# Fitting a minibinder to a molluscan UspA domain

This site poses a problem of mixed chemistry. A target helix sets leucines and valines among charged side chains, while neighbouring loops and a strand offer both greasy patches and backbone polar groups. A binder must cover the nonpolar surface without leaving buried polar groups unpaired.

The target is a UspA domain-containing protein from Mollusca: MARADASRVVALAIDESEHSDNAFHWYCDHIHKHGDYLLLIHIPESYDFTMASPAVVEQLLKELEERVDNLEKKYRDRLLNKRISGKFRTACGKPGEKIVSIAREEGATLIITGTRGLGKFRRTIMGSVSDYIVHHASVPVLVCRWKQKDDTKS

The starting binder, 69 residues long, faces it with four strands: EFYVFELPGGDKAIVYQSKKSNRSYFVFYFKDKDGNKKVVLYIAEGPDDFDEDNIKKIAKKLKKEADKQ

Co-folded model of the target and the binder:
Amino acid sequence: MARADASRVVALAIDESEHSDNAFHWYCDHIHKHGDYLLLIHIPESYDFTMASPAVVEQLLKELEERVDNLEKKYRDRLLNKRISGKFRTACGKPGEKIVSIAREEGATLIITGTRGLGKFRRTIMGSVSDYIVHHASVPVLVCRWKQKDDTKS
Amino acid sequence: EFYVFELPGGDKAIVYQSKKSNRSYFVFYFKDKDGNKKVVLYIAEGPDDFDEDNIKKIAKKLKKEADKQ
């Protein structure tokens, strides 16, 4: 199903973390409606190219593409297994800003994000990226909390 | 897969184009209006065929955005 035929476009912020995995499965189990189009948004961490030789830049760009491609393939397989229509979008920049702007550009009416996969502090309820999205999005935002098994072990 | 472009005003772009994913990665080197050297990564999604004119348009856009900051 093409996005234009979808009854609802849902944006889901993803990365390689377990928080992203949890948010995807929670969407599938509790939020998903037949006819949804799932917009998967990934904003990779920046590389520092300032002092890199051309050969080092080439290596870094290949590594970046490999990580992005692996994540896209992972979620493409997940969409197929769940019979969910969707697509993968990526861009460079500040994650919160880019997630909000891409979601708006693509016509999402709901943004789903995890609490930690996009932030630095493991013990906070809300990461800096999720906080930005909640405060700046013009559509409903679902912050998917994940019950942590190992966060208190130490 | 890798291309180097010399751009107007002495700016440069290094481009990696992935045939598998239809993604292109651009590293732009330029000086902002204050003379500071800037390096910006840009990811484009879509058709494989980025020609020189499109790269120049992207570079102008990114330089303009950097000058606003």

Every structure here is predicted, and every binding outcome is computed from those structures rather than measured. Each variant mutates the parent sequence, meaning the best binder so far.

## 1. Positions 25 and 39

Q: With p.Tyr25Trp/p.Val39Ser, is predicted binding tightened or loosened?

A: Seemingly neither, so the parent sequence stays. On strand 3, Trp25 reaches target Val68 but loses tyrosine's contact with Leu61 and hydrogen bond to Glu65. On strand 4, Ser39 adds hydrogen bonds to target Phe49 and Thr50, which valine only rested against. Two salt bridges disappear elsewhere, so gains and losses may cancel.

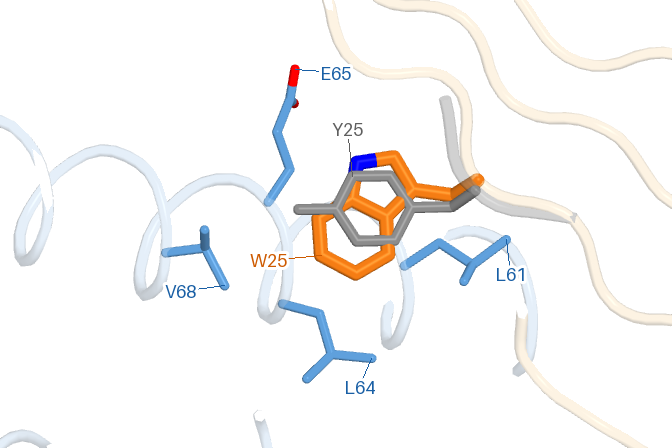
p.Tyr25Trp beside target Leu61, Leu64, Glu65 and Val68, with the old side chain gray, the new one orange and target residues blue. Only one of the repeated predictions is pictured each time, with dashes for its possible hydrogen bonds; the discussion ignores those that don't recur across predictions.

## 2. Positions 16 and 25

Q: Is p.Tyr16Leu/p.Tyr25Trp likely to gain or lose affinity?

A: It is predicted to gain, and becomes the parent sequence. Leu16, on strand 2, keeps target Leu61 and Lys62 but releases Glu65. Trp25 now retains tyrosine's contacts, hydrogen bond included, and adds target Pro44, Val68 and Cys92. A smaller neighbour may let the broad indole settle.

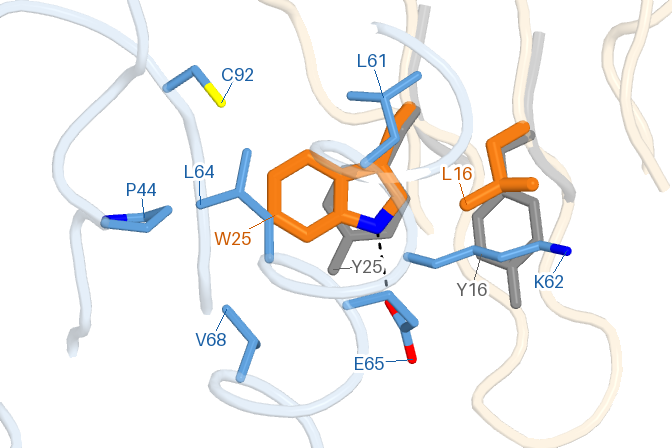
p.Tyr16Leu/p.Tyr25Trp among target Pro44, Leu61, Lys62, Leu64, Glu65, Val68 and Cys92.

## 3. Positions 2 and 23

Q: If p.Phe2Glu/p.Arg23His went in, would the modelled complex be more or less stable?

A: Much less stable in prediction, and both are dropped. In the parent sequence, Phe2 on strand 1 lies against target Pro54 and Glu58, while Arg23 on strand 3 forms salt bridges to Glu65 and Glu72. The variant cannot be placed reliably. Adding an acid and removing a positive charge plausibly suits this acidic helix poorly.

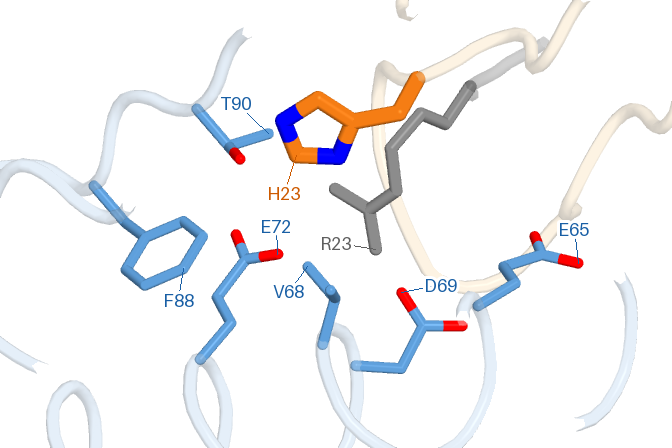
p.Arg23His near target Glu65, Val68, Asp69, Glu72, Phe88 and Thr90.

## 4. Positions 14 and 21

Q: Does p.Ile14Phe/p.Ser21Val tighten or loosen predicted binding?

A: Neither, apparently, and the parent sequence stands. Phe14, on strand 2, covers target Pro54 and Val57 as isoleucine does. In the binder's loop, Val21 cannot make serine's hydrogen bond and only grazes target Glu65 and Asp69.

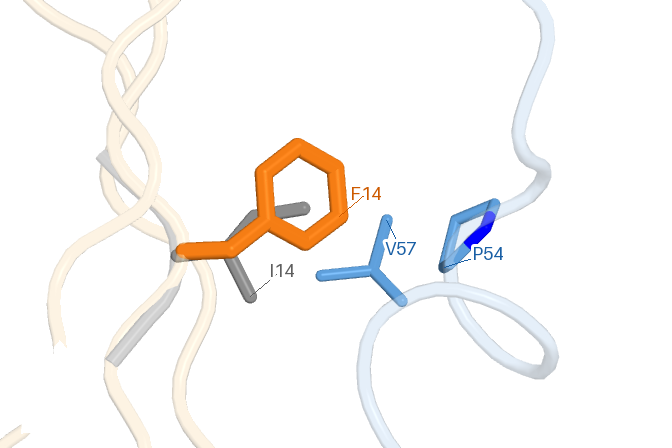
p.Ile14Phe beside target Pro54 and Val57.

## 5. Positions 2 and 27

Q: Should p.Phe2Leu/p.Val27Ser gain or lose predicted affinity?

A: It is likely to lose a great deal, and is discarded. Leu2 keeps target Glu58 but loses Pro54. On strand 3, Val27 fills a greasy patch of target Phe49, Val57 and Leu61 that the small, polar serine scarcely reaches. Poorer packing there is a plausible cause.

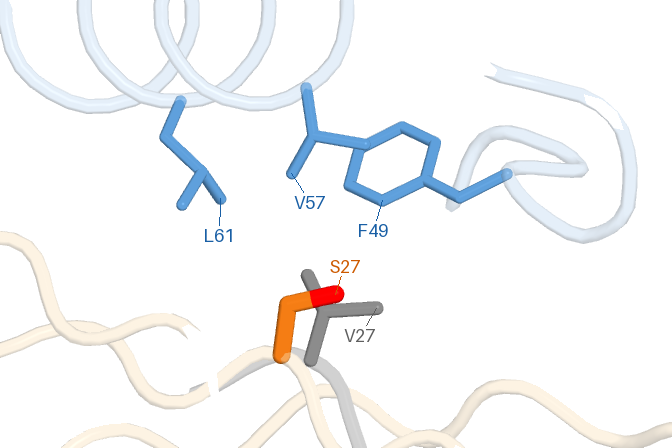
p.Val27Ser facing target Phe49, Val57 and Leu61.

## 6. Positions 23 and 25

Q: Would p.Arg23Leu/p.Trp25Asn make the modelled complex more or less stable?

A: Far less stable by prediction, so neither is kept. No dependable binding arrangement emerges. Leucine cannot replace arginine's salt bridges to target Glu65 and Glu72, and asparagine offers little of tryptophan's surface to Leu61, Leu64 and Val68. Either loss could be responsible.

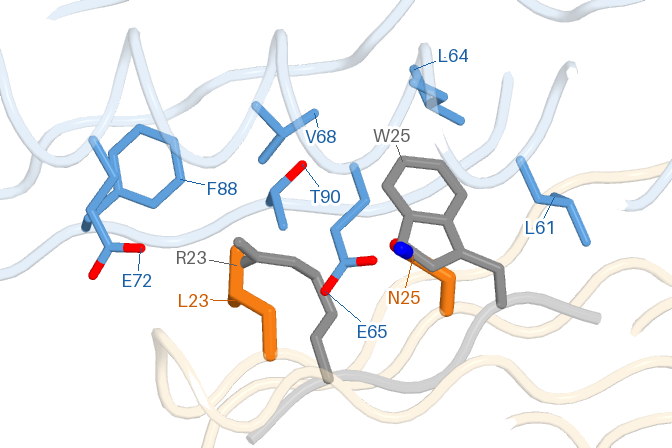
p.Arg23Leu/p.Trp25Asn near target Leu61, Leu64, Glu65, Val68, Glu72, Phe88 and Thr90.

## 7. Positions 18 and 23

Q: With p.Ser18Glu/p.Arg23Lys, is predicted binding tightened or loosened?

A: Greatly loosened, by the look of it, and the parent sequence stays. On strand 2, Glu18 replaces serine's hydrogen bond to target Glu65 with a neighbouring like charge. Lys23 pairs with target Glu72 but not Glu65, which also loses its bond to binder Trp25. Stripping this acid of partners probably costs heavily.

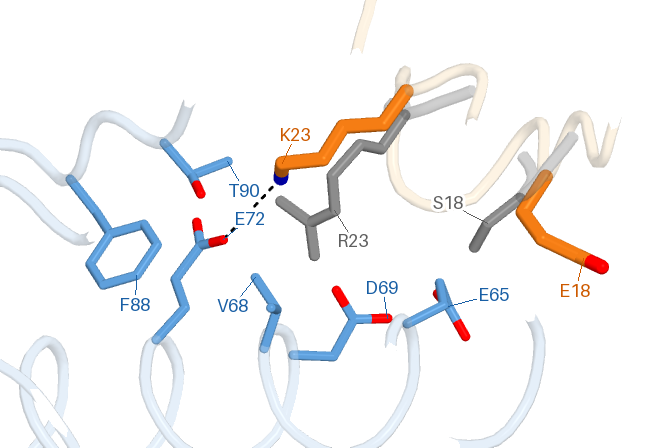
p.Ser18Glu/p.Arg23Lys near target Glu65, Val68, Asp69, Glu72, Phe88 and Thr90.

## 8. Positions 14 and 41

Q: Is p.Ile14Phe/p.Leu41Gln likely to gain or lose affinity?

A: A gain is predicted, and both mutations enter the parent sequence. Phe14 again covers target Pro54 and Val57. On strand 4, Gln41 keeps leucine's packing against target Phe49 and Cys92 and adds a hydrogen bond to the Tyr47 backbone. An amide seems suited to this partly polar loop, though its contribution is not isolated.

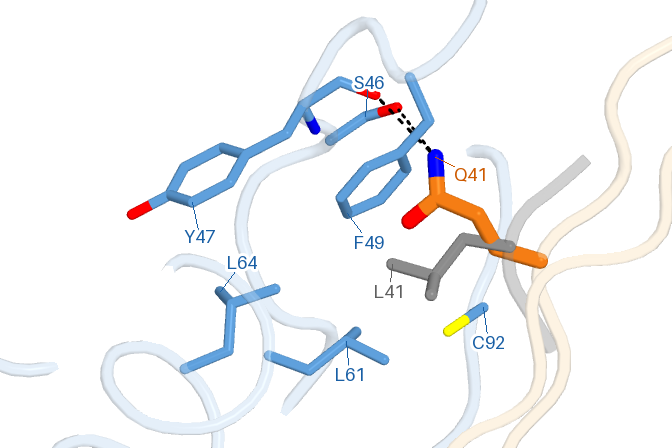
p.Leu41Gln among target Ser46, Tyr47, Phe49, Leu61, Leu64 and Cys92.

## 9. Positions 16 and 27

Q: If p.Leu16Gln/p.Val27Met went in, would the modelled complex be more or less stable?

A: Much less stable in prediction, so both are dropped. Gln16 keeps leucine's contacts and adds a hydrogen bond to target Glu65, but binder Ser21 and Arg23 switch from Glu65 to Asp69. Met27 touches the same hydrophobic patch as valine. Crowding may contribute, though the contacts do not explain so large a loss.

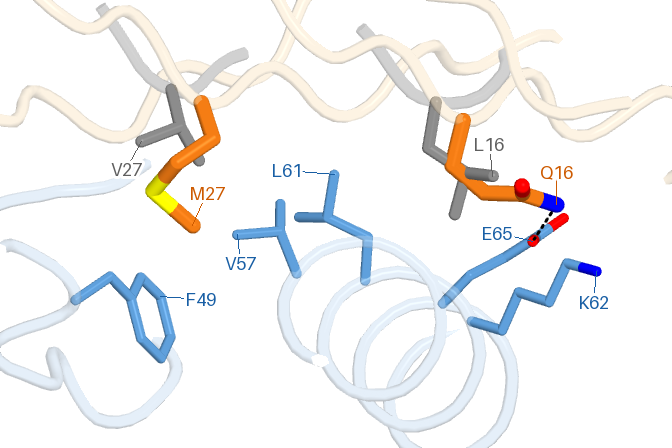
p.Leu16Gln/p.Val27Met beside target Phe49, Val57, Leu61, Lys62 and Glu65.

## 10. Positions 29 and 43

Q: Does p.Tyr29Thr/p.Ile43Trp tighten or loosen predicted binding?

A: It appears to loosen it greatly, and is set aside. On strand 3, Tyr29 packs against target Phe49 and bonds to its backbone, whereas threonine makes no lasting contact. On strand 4, Trp43 keeps target Thr90, Ala91 and Cys92 but loses Pro44. Binder Glu45 also loses its bond to the Thr90 backbone, perhaps displaced by the bulk.

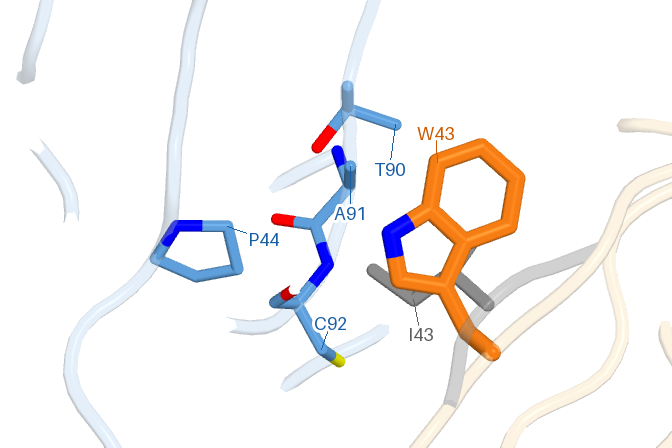
p.Ile43Trp beside target Pro44, Thr90, Ala91 and Cys92.

## 11. Positions 4 and 24

Q: Should p.Val4Ile/p.Ser24Ala gain or lose predicted affinity?

A: It is likely to gain, and becomes the parent sequence. On strand 1, the longer Ile4 reaches target Pro54, where valine makes no persistent contact. Neither serine nor alanine at position 24, on strand 3, steadily touches the target. The added nonpolar contact may help, although an indirect effect of Ala24 remains possible.

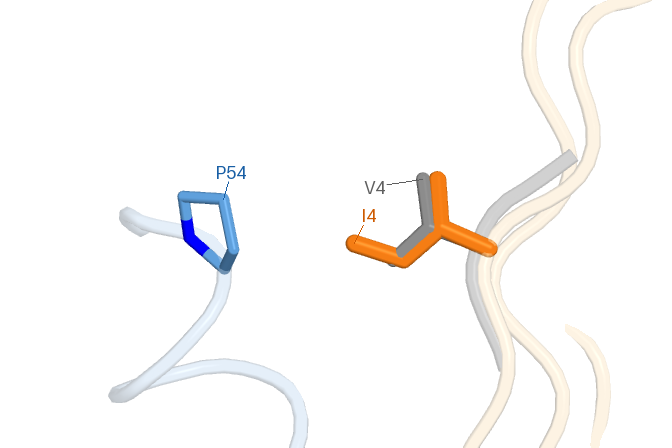
p.Val4Ile beside target Pro54.

## 12. Positions 29 and 39

Q: Would p.Tyr29Gln/p.Val39Ser make the modelled complex more or less stable?

A: Less stable by prediction, so neither is kept. Gln29 bonds to the backbone of target Phe49 and Ala52 but lacks tyrosine's packing on Phe49. Ser39 again adds bonds to target Phe49 and Thr50. Extra hydrogen bonds apparently do not make up for the missing ring.

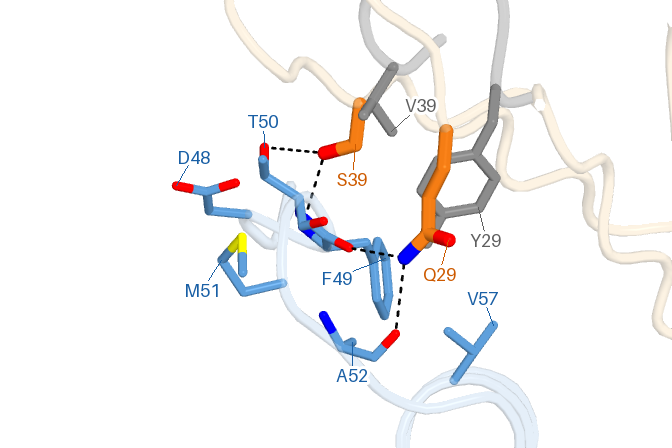
p.Tyr29Gln/p.Val39Ser near target Asp48, Phe49, Thr50, Met51, Ala52 and Val57.

## 13. Positions 29 and 43

Q: With p.Tyr29Gln/p.Ile43Leu, is predicted binding tightened or loosened?

A: Loosened, by the look of it, and the parent sequence stands. Gln29 again trades ring packing for another backbone bond. Leu43 keeps target Thr90 and Ala91 but loses Pro44 and Cys92, suggesting that isoleucine's branching fits better. Binder Glu45 also loses its salt bridge to target Arg89.

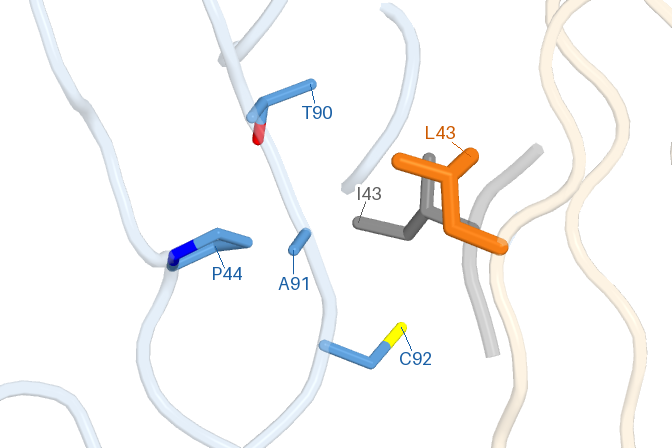
p.Ile43Leu near target Pro44, Thr90, Ala91 and Cys92.

## 14. Positions 21 and 39

Q: Is p.Ser21Asn/p.Val39Gln likely to gain or lose affinity?

A: A loss is predicted, and both are discarded. Asn21 keeps serine's bond to target Glu65 and adds Asp69. Gln39 trades valine's packing on target Thr50 for a hydrogen bond and touches Phe49, while binder Gln41 loses a bond to target Ser46. These contacts leave the loss largely unexplained.

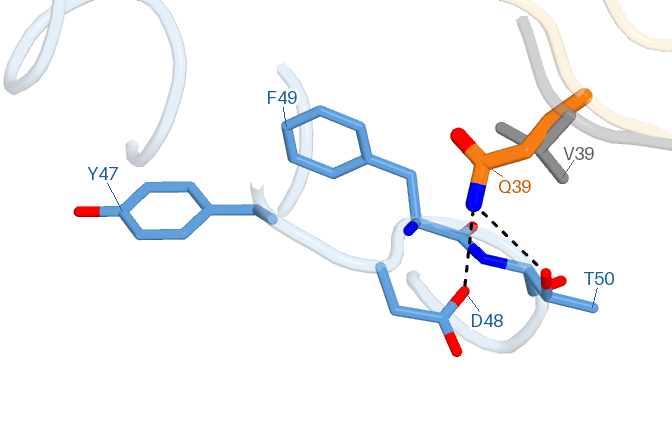
p.Val39Gln near target Tyr47, Asp48, Phe49 and Thr50.

## 15. Positions 2 and 41

Q: If p.Phe2Leu/p.Gln41Leu went in, would the modelled complex be more or less stable?

A: Far less stable in prediction, so the parent sequence stays. Leu2 loses target Val57, and binder Ile4 leaves Pro54. Leu41 gains packing on target Leu64 but cannot make glutamine's bonds to Ser46 and the Tyr47 backbone, which supports a role for the amide.

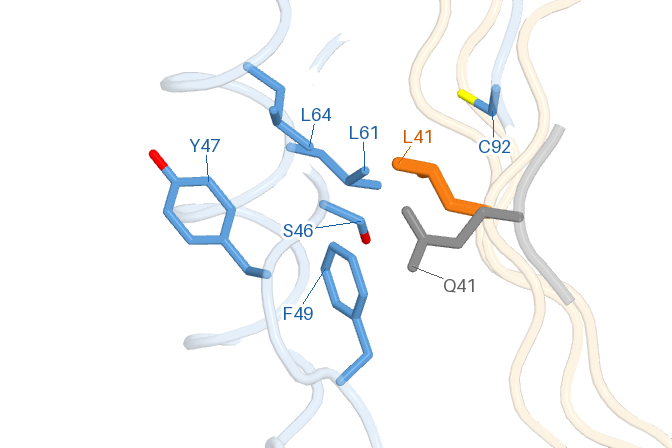
p.Gln41Leu among target Ser46, Tyr47, Phe49, Leu61, Leu64 and Cys92.

## 16. Positions 2 and 37

Q: Does p.Phe2Leu/p.Lys37Pro tighten or loosen predicted binding?

A: Seemingly neither, and it is not adopted. Leu2 exchanges target Val57 for Pro54 and keeps Glu58. Position 37, on strand 4, has no lasting target contact either way. Leucine can thus be tolerated at position 2, hinting that its partner mutations drive much of the losses in variants 5 and 15.

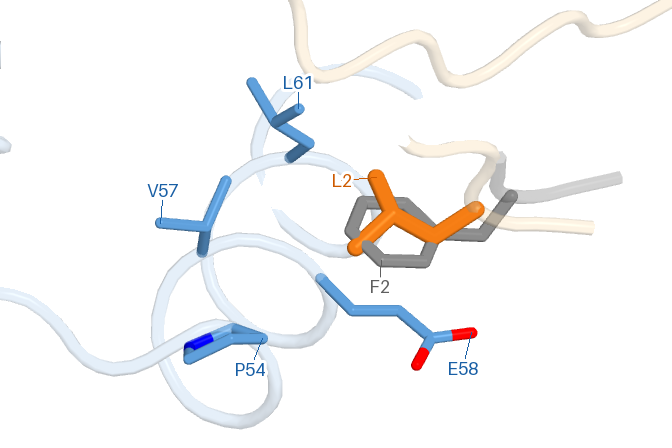
p.Phe2Leu near target Pro54, Val57, Glu58 and Leu61.

## 17. Positions 2 and 41

Q: Should p.Phe2Tyr/p.Gln41Glu gain or lose predicted affinity?

A: It is likely to lose, and is dropped. Tyr2 gains bonds to the backbone of target Pro54 and Glu58 but leaves Val57. Glu41 keeps the bond to target Ser46 and loses that to the Tyr47 backbone, perhaps because a carboxylate cannot donate hydrogen bonds.

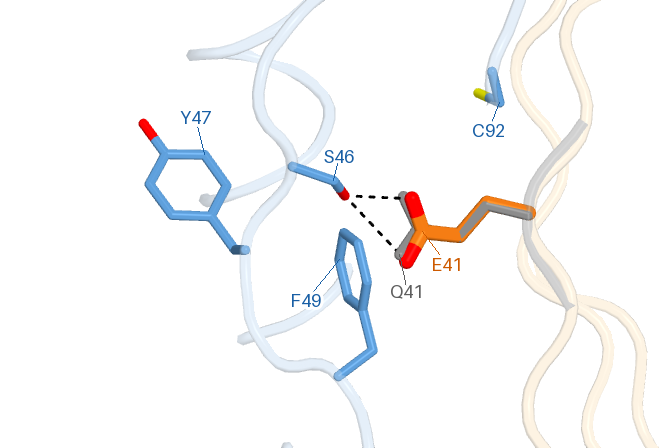
p.Gln41Glu beside target Ser46, Tyr47, Phe49 and Cys92.

## 18. Positions 2 and 30

Q: Would p.Phe2Leu/p.Phe30Tyr make the modelled complex more or less stable?

A: Less stable by prediction, so neither is kept. Leu2 holds only target Glu58, binder Ile4 loses target Pro54, and binder Gln41 loses target Ser46. Position 30, on strand 3, has no steady target contact with either ring, so any effect is presumably indirect.

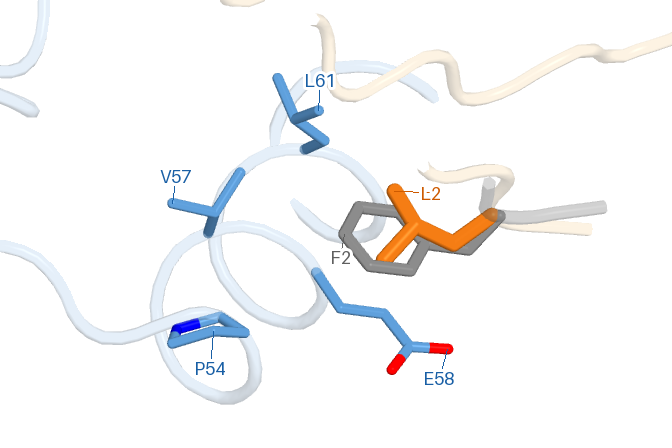
p.Phe2Leu beside target Pro54, Val57, Glu58 and Leu61.

## What this target asks of a binder

The best design is variant 11, carrying p.Val4Ile/p.Ile14Phe/p.Tyr16Leu/p.Ser24Ala/p.Tyr25Trp/p.Leu41Gln. Its interface is confidently modelled, and it is predicted to bind far better than the start.

Its sequence is: EFYIFELPGGDKAFVLQSKKSNRAWFVFYFKDKDGNKKVVQYIAEGPDDFDEDNIKKIAKKLKKEADKQ

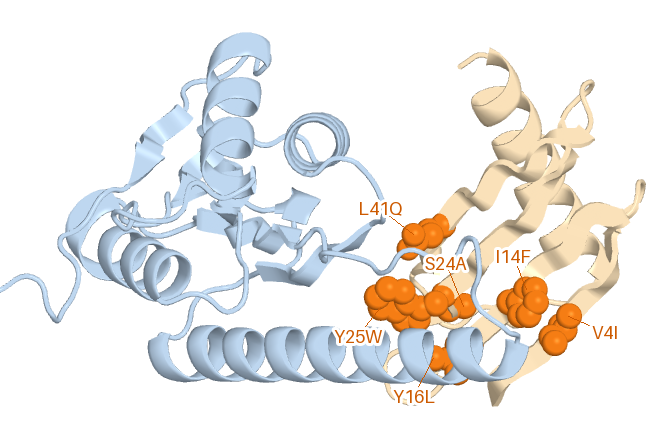
The final complex, with the target pale blue, the binder pale orange and side chains that differ from the start as orange spheres.

The predictions favor nonpolar cover along the target helix: binder Phe2, Ile4 and Phe14 around target Pro54 and Val57, and binder Leu16, Trp25 and Val27 around target Leu61. They also favor hydrogen-bond donors around target Glu65, supplied by binder Ser18, Trp25 and the more dispensable Ser21, with Arg23 bridging to both Glu65 and Glu72.

Along the target's loops and strand, they favor tyrosine at binder position 29 against Phe49, a small side chain at 39, and a neutral amide at 41 for Ser46 and Tyr47. Binder Ile43 fits against target Pro44 and Cys92, and binder Glu45 pairs with target Arg89.

Because mutations come in pairs, individual roles remain inferences. Still, the predictions disfavor new acids beside the helix's glutamates, replacing binder Arg23, and giving up close nonpolar packing merely to add hydrogen bonds.